The target was a bacterial DUF2293 domain-containing protein.

Target sequence: MAGSNPPDLVAIIAIKDWTCASCGETGDILKMEDAGPLCLGCADLGHLEFLPAGDAALTRRAKKASGLSAVVVRWSRSRKRYERQGILAEPEAIEQAEQQCLSDAEARARRRERDQERRADEDLAFQADFATAILAQFPRCPAGRAESIARHAGTRGSGRVGRSASGRALDPEAVCLAVAASVRHEDTDYDELLMSGVDRHAARDRVYDTVEMVLTSWRK

Starting minibinder sequence: GISKEEKVKKPRMVKEFTEKAKEFKGEGRGEVAMAFMQGFLNSDDEDMAGMFFLAAVQKAKRVGLSKEELEEIYEKALEIYKEVKREVEQ

All structures and binding effects described here came from computation, not experiment.

The first mutant changed M to L at position 48 and F to I at position 52, in the binder's third helix. M48 had grazed target M32, while F52 lay against target M32, A35 and G36. The pair was computed to be strongly unfavorable. No reliable pose emerged; perhaps the smaller, branched isoleucine could not cover the surface that the ring had.

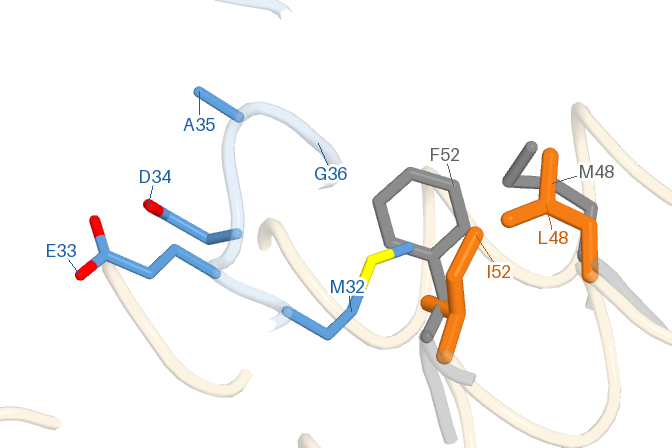
F to I at position 52 and M to L at position 48, overlaid on the earlier pose near target M32 to G36, with old side chains gray, new ones orange and target residues blue. Throughout, dashed lines are the polar contacts of just the one model drawn; the text follows the consensus of the predictions, so the two can differ.

The next combined T to R at position 18, in the first helix, with L to F at position 54, in the third. T18 had no lasting partner, and L54 touched target I12 and Y82. This was a better predicted binder and became the baseline. F54 additionally reached target V10 and V73, suggesting that the ring filled this hydrophobic strand surface more fully. R18 brushed target D34 and A35 and may have contributed, while binder A35 lost contact with target D34.

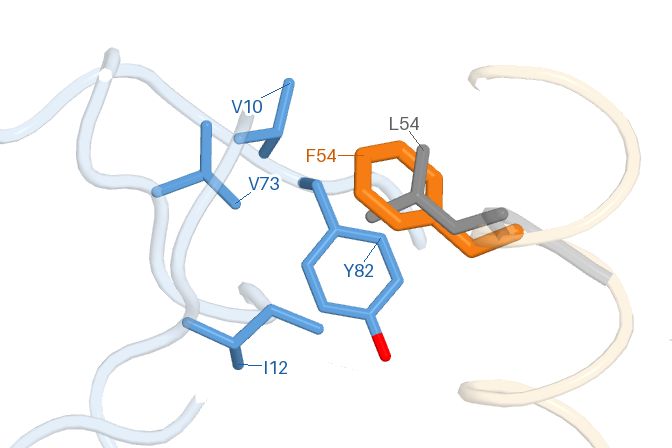
L to F at position 54, with target V10, I12, V73 and Y82.

Then came F to E at position 54 and R to K at position 62. F54 covered that hydrophobic patch; R62, farther along the helix, rested on target P7 and L9 and hydrogen-bonded to the target backbone at P7, D8, L194 and M195. The mutant came out far behind in the prediction and could not be placed reliably. Burying a carboxylate was probably costly, and lysine cannot reproduce arginine's spread of hydrogen bonds.

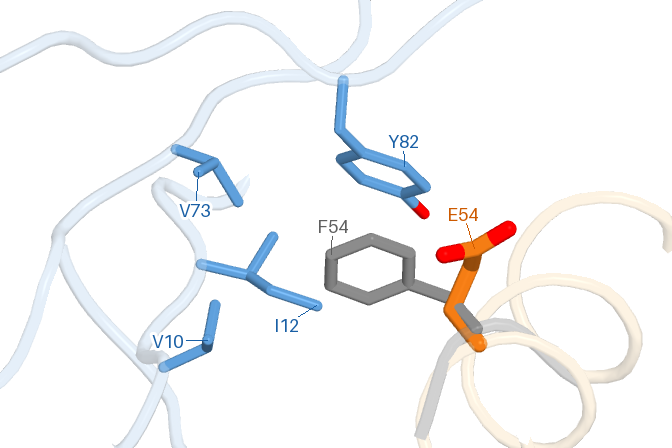
F to E at position 54, overlaid on the earlier pose beside target V10, I12, V73 and Y82.

Another mutant changed A to M at position 35, in the second helix, and G to I at position 50, in the third. Binder A35 now lacked a steady contact, and G50 only skimmed target Y82. It outperformed the baseline by a wide margin in silico, and both mutations were kept. M35 lay against target E33 and D34, I50 met target W75 and Y82, and binder R18 gained a salt bridge to target D34. The larger side chains plausibly filled vacant space at the interface.

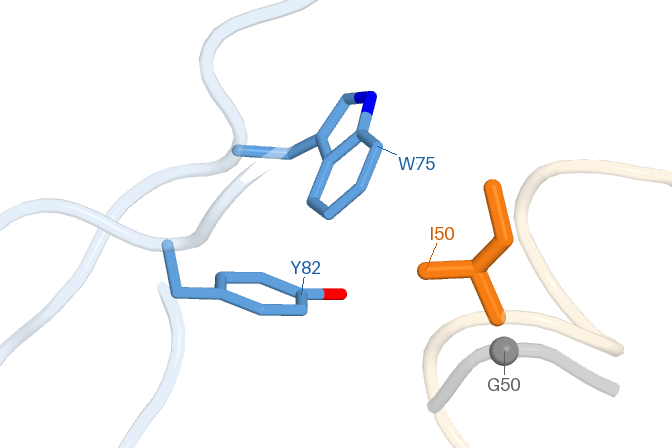
G to I at position 50, with target W75 and Y82.

R to Q at position 18 was paired with I to G at position 50, replacing the partners of target D34 and of target W75 and Y82. The prediction hardly moved, and the baseline stayed. The salt bridge disappeared and G50 barely reached target Y82, so neither interaction seemed essential. This pointed indirectly to M35 as the main source of the preceding gain.

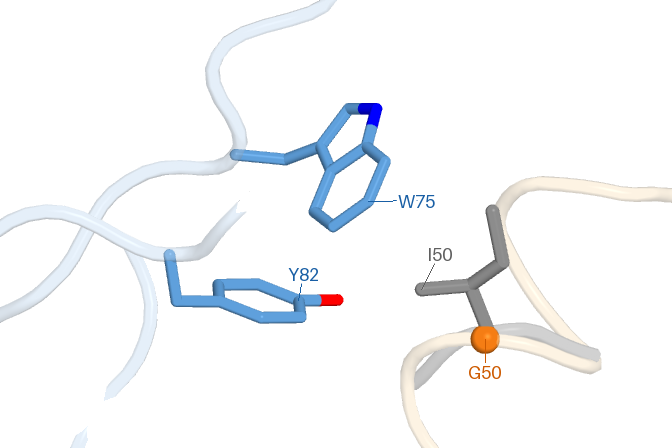
I to G at position 50, with target W75 and Y82.

Next were M to Y at position 35, which had touched target E33 and D34, and F to M at position 54, on the hydrophobic patch. The result was a much poorer predicted binder, without a dependable pose. A rigid tyrosine may have fitted badly where methionine could bend, or position 54 may have missed its ring.

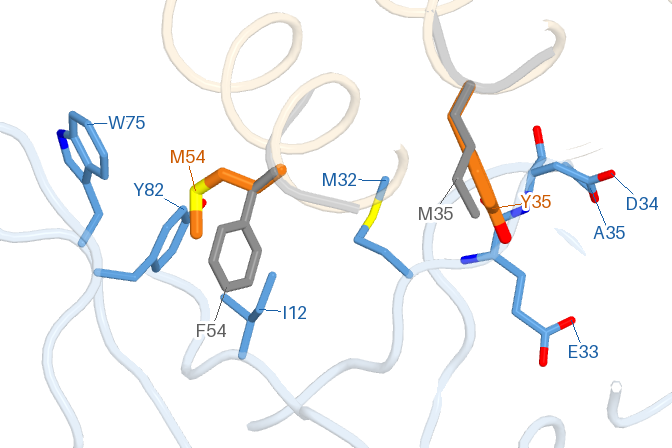
M to Y at position 35 and F to M at position 54, overlaid on the earlier pose near target I12, E33, D34 and Y82.

In the third helix, M to Y at position 48 accompanied K to N at position 59. M48 had rested on target P37, and K59 had just reached target D199. This mutant underperformed in silico. Y48 still met target P37, whereas N59 had no stable partner; such small contact changes did not clearly explain the loss.

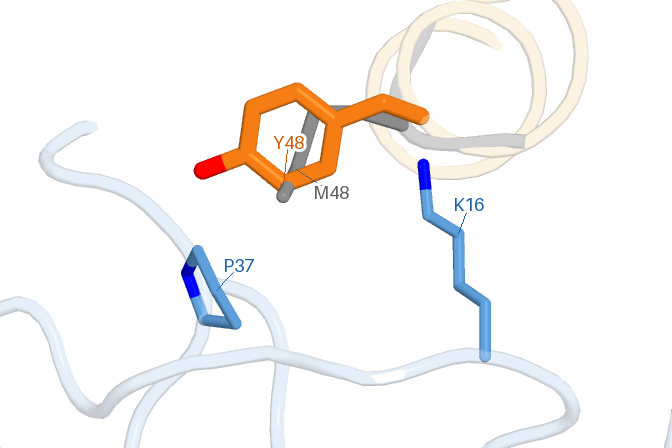
M to Y at position 48, with target K16 and P37.

R to K at position 18 and F to L at position 54 altered the residues facing target D34 and the hydrophobic patch, respectively. The combination was computed to be highly unfavorable and gave no trustworthy pose. Leucine presumably covered less of the patch, but the starting design had docked with it, so that could not be the whole explanation.

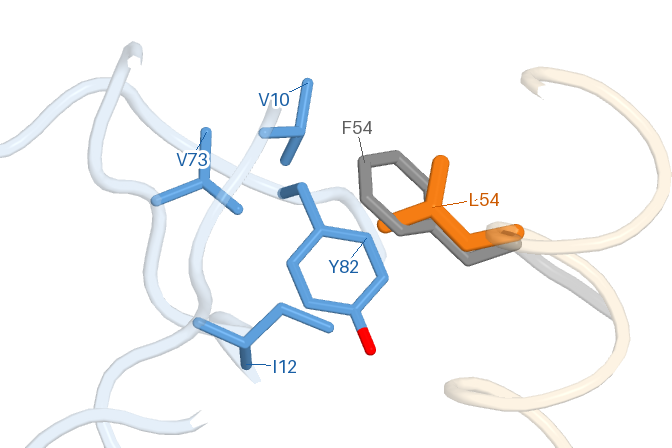
F to L at position 54, with target V10, I12, V73 and Y82.

The following mutant carried D to W at position 47 and F to V at position 54. D47, early in the third helix, had formed salt bridges with target K16 and R77, while F54 spanned target V10, I12, V73 and Y82. It fell far behind in the prediction, with no convincing placement. Tryptophan cannot supply the complementary charge and valine has little reach, so either could have been responsible.

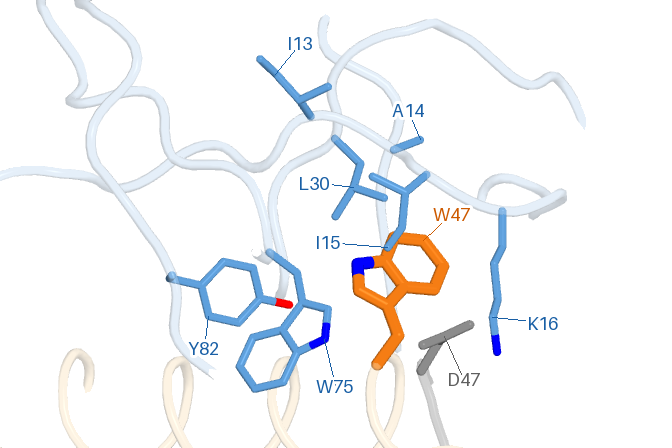
D to W at position 47, with target I15, K16, L30, W75 and Y82.

R to K at position 18 returned alongside F to Y at position 52. R18 had paired with target D34, and F52 had sat against target M32 and G36. This was a poorer predicted binder. K18 did not hold the salt bridge, while Y52 kept the ring's contacts. The added hydroxyl may have been awkward to bury, though its effect could not be separated from the lysine's.

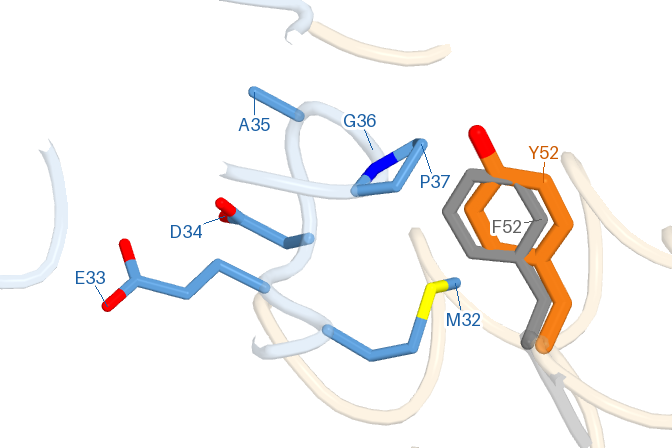
F to Y at position 52, with target M32 to P37.

I to T at position 50 was then combined with R to T at position 62. I50 had contacted target W75 and Y82; R62 had touched target P7 and L9 and bonded to the backbone of target P7 and L194. The mutations were computed to be unfavorable. T50 retained both aromatic neighbors, but T62 merely leaned on target P7. Since position 50 had tolerated glycine, the lost hydrogen bonds were the likelier cause.

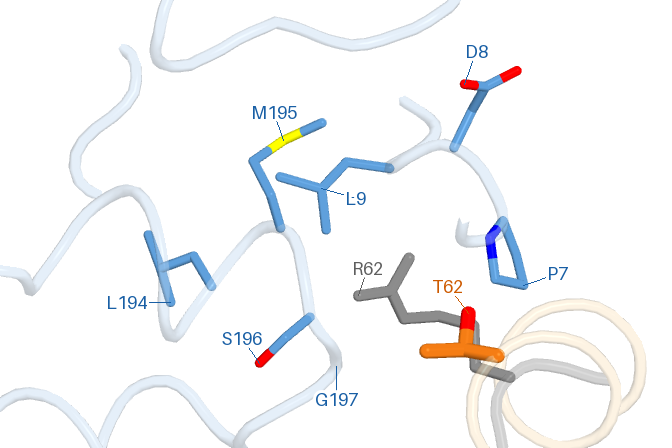
R to T at position 62, with target P7 to L9 and L194 to G197.

G to M at position 1 and K to P at position 25 affected binder loop residues with no persistent target contact. The mutant came out about level with the baseline in silico and was not kept. Neither new residue engaged the target, consistent with both lying outside the interface.

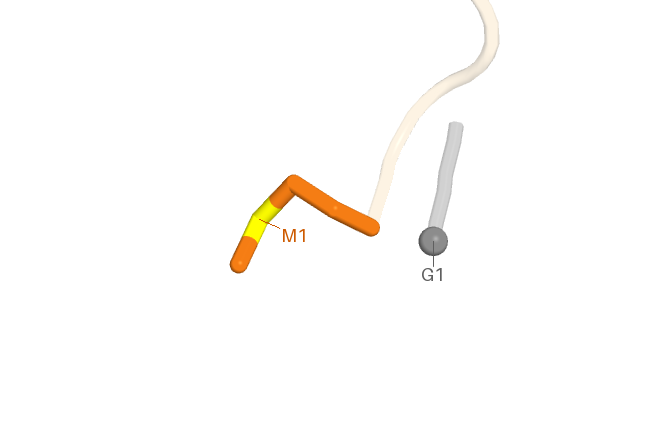
G to M at position 1, with no target residue near enough to draw.

Another pairing put R to K at position 18 with V to F at position 63, in the third helix. R18 had bridged to target D34, whereas V63 had no regular partner. It came out behind in the prediction. K18 again lost the bridge, and F63 grazed target G197. The glutamine mutant had lost that bridge without evident cost, so lysine itself or the bulk at position 63 may have mattered more.

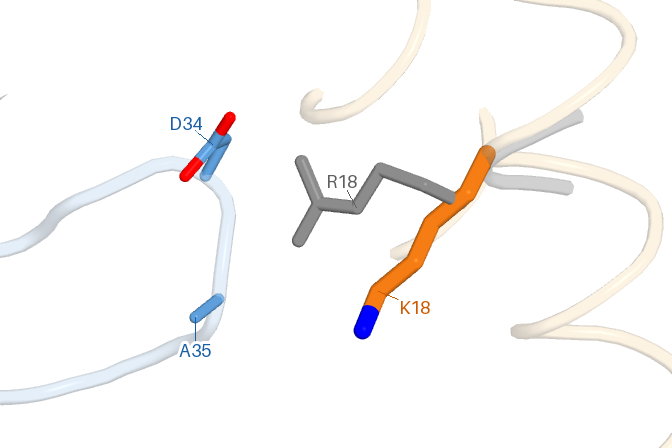
R to K at position 18, with target D34 and A35.

R to P at position 62 came with G to Y at position 64. R62 had bonded to the backbone of target P7 and L194, while G64, in the adjoining loop, had no steady contact. The mutant underperformed severely in silico, leaving its pose uncertain. Proline cannot donate those hydrogen bonds and may have distorted the helix; replacing glycine could also have strained the turn.

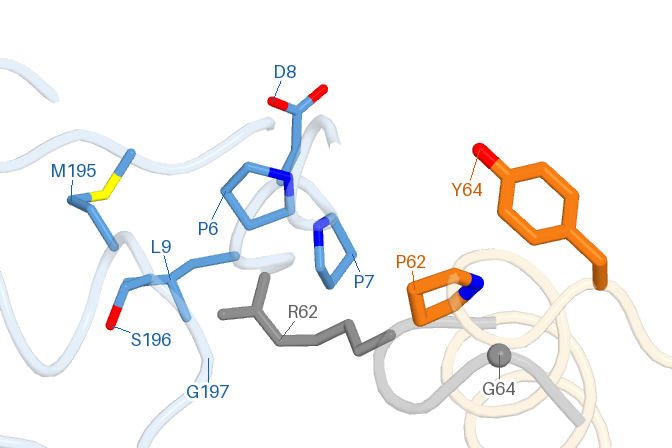
R to P at position 62 and G to Y at position 64, with target P6 to L9 and M195 to G197.

I to L at position 50, facing target W75 and Y82, was joined by V to I at position 63, previously unengaged. Predicted binding was essentially unchanged, and the baseline stood. L50 touched only target W75 and I63 found no partner, again suggesting that position 50 was permissive.

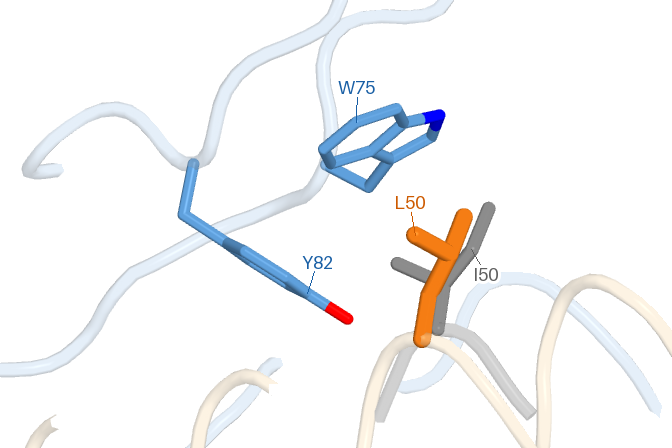
I to L at position 50, with target W75 and Y82.

The best design overall, a far better predicted binder than the start with a confidently modelled interface, carried T to R at position 18, A to M at position 35, G to I at position 50 and L to F at position 54.

Its sequence: GISKEEKVKKPRMVKEFREKAKEFKGEGRGEVAMMFMQGFLNSDDEDMAIMFFFAAVQKAKRVGLSKEELEEIYEKALEIYKEVKREVEQ

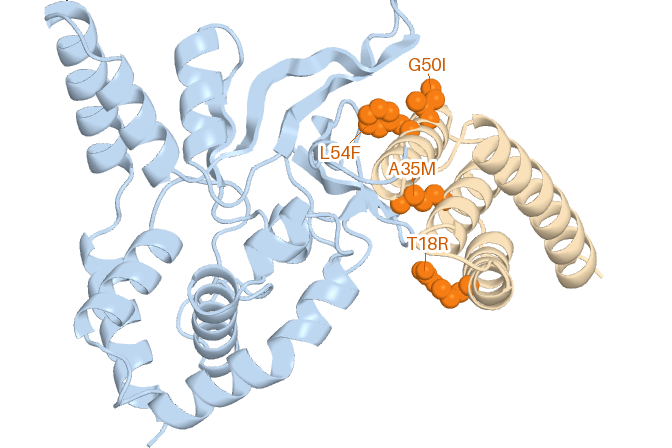
The whole final complex, with the target pale blue, the binder pale orange and side chains differing from the start as orange spheres.

The predictions favored a hydrophobic third-helix face against the target's strands: F54 on target V10, I12, V73 and Y82, with binder M51, F52 and A55 around target M32, and M48 on target P37. Polar contacts flanked it, from an acidic D47 to target K16 and R77, and from R62 to the target backbone. Around target D34, they favored a flexible M35, accompanied by binder Q38 and R18, although the salt bridge appeared dispensable, as did bulk at position 50. Mutants that removed the ring at 54, replaced D47, F52 or R62, or introduced lysine at 18 or tyrosine at 35 or 48 were all disfavored. Because mutations came in pairs, each individual preference remained an inference.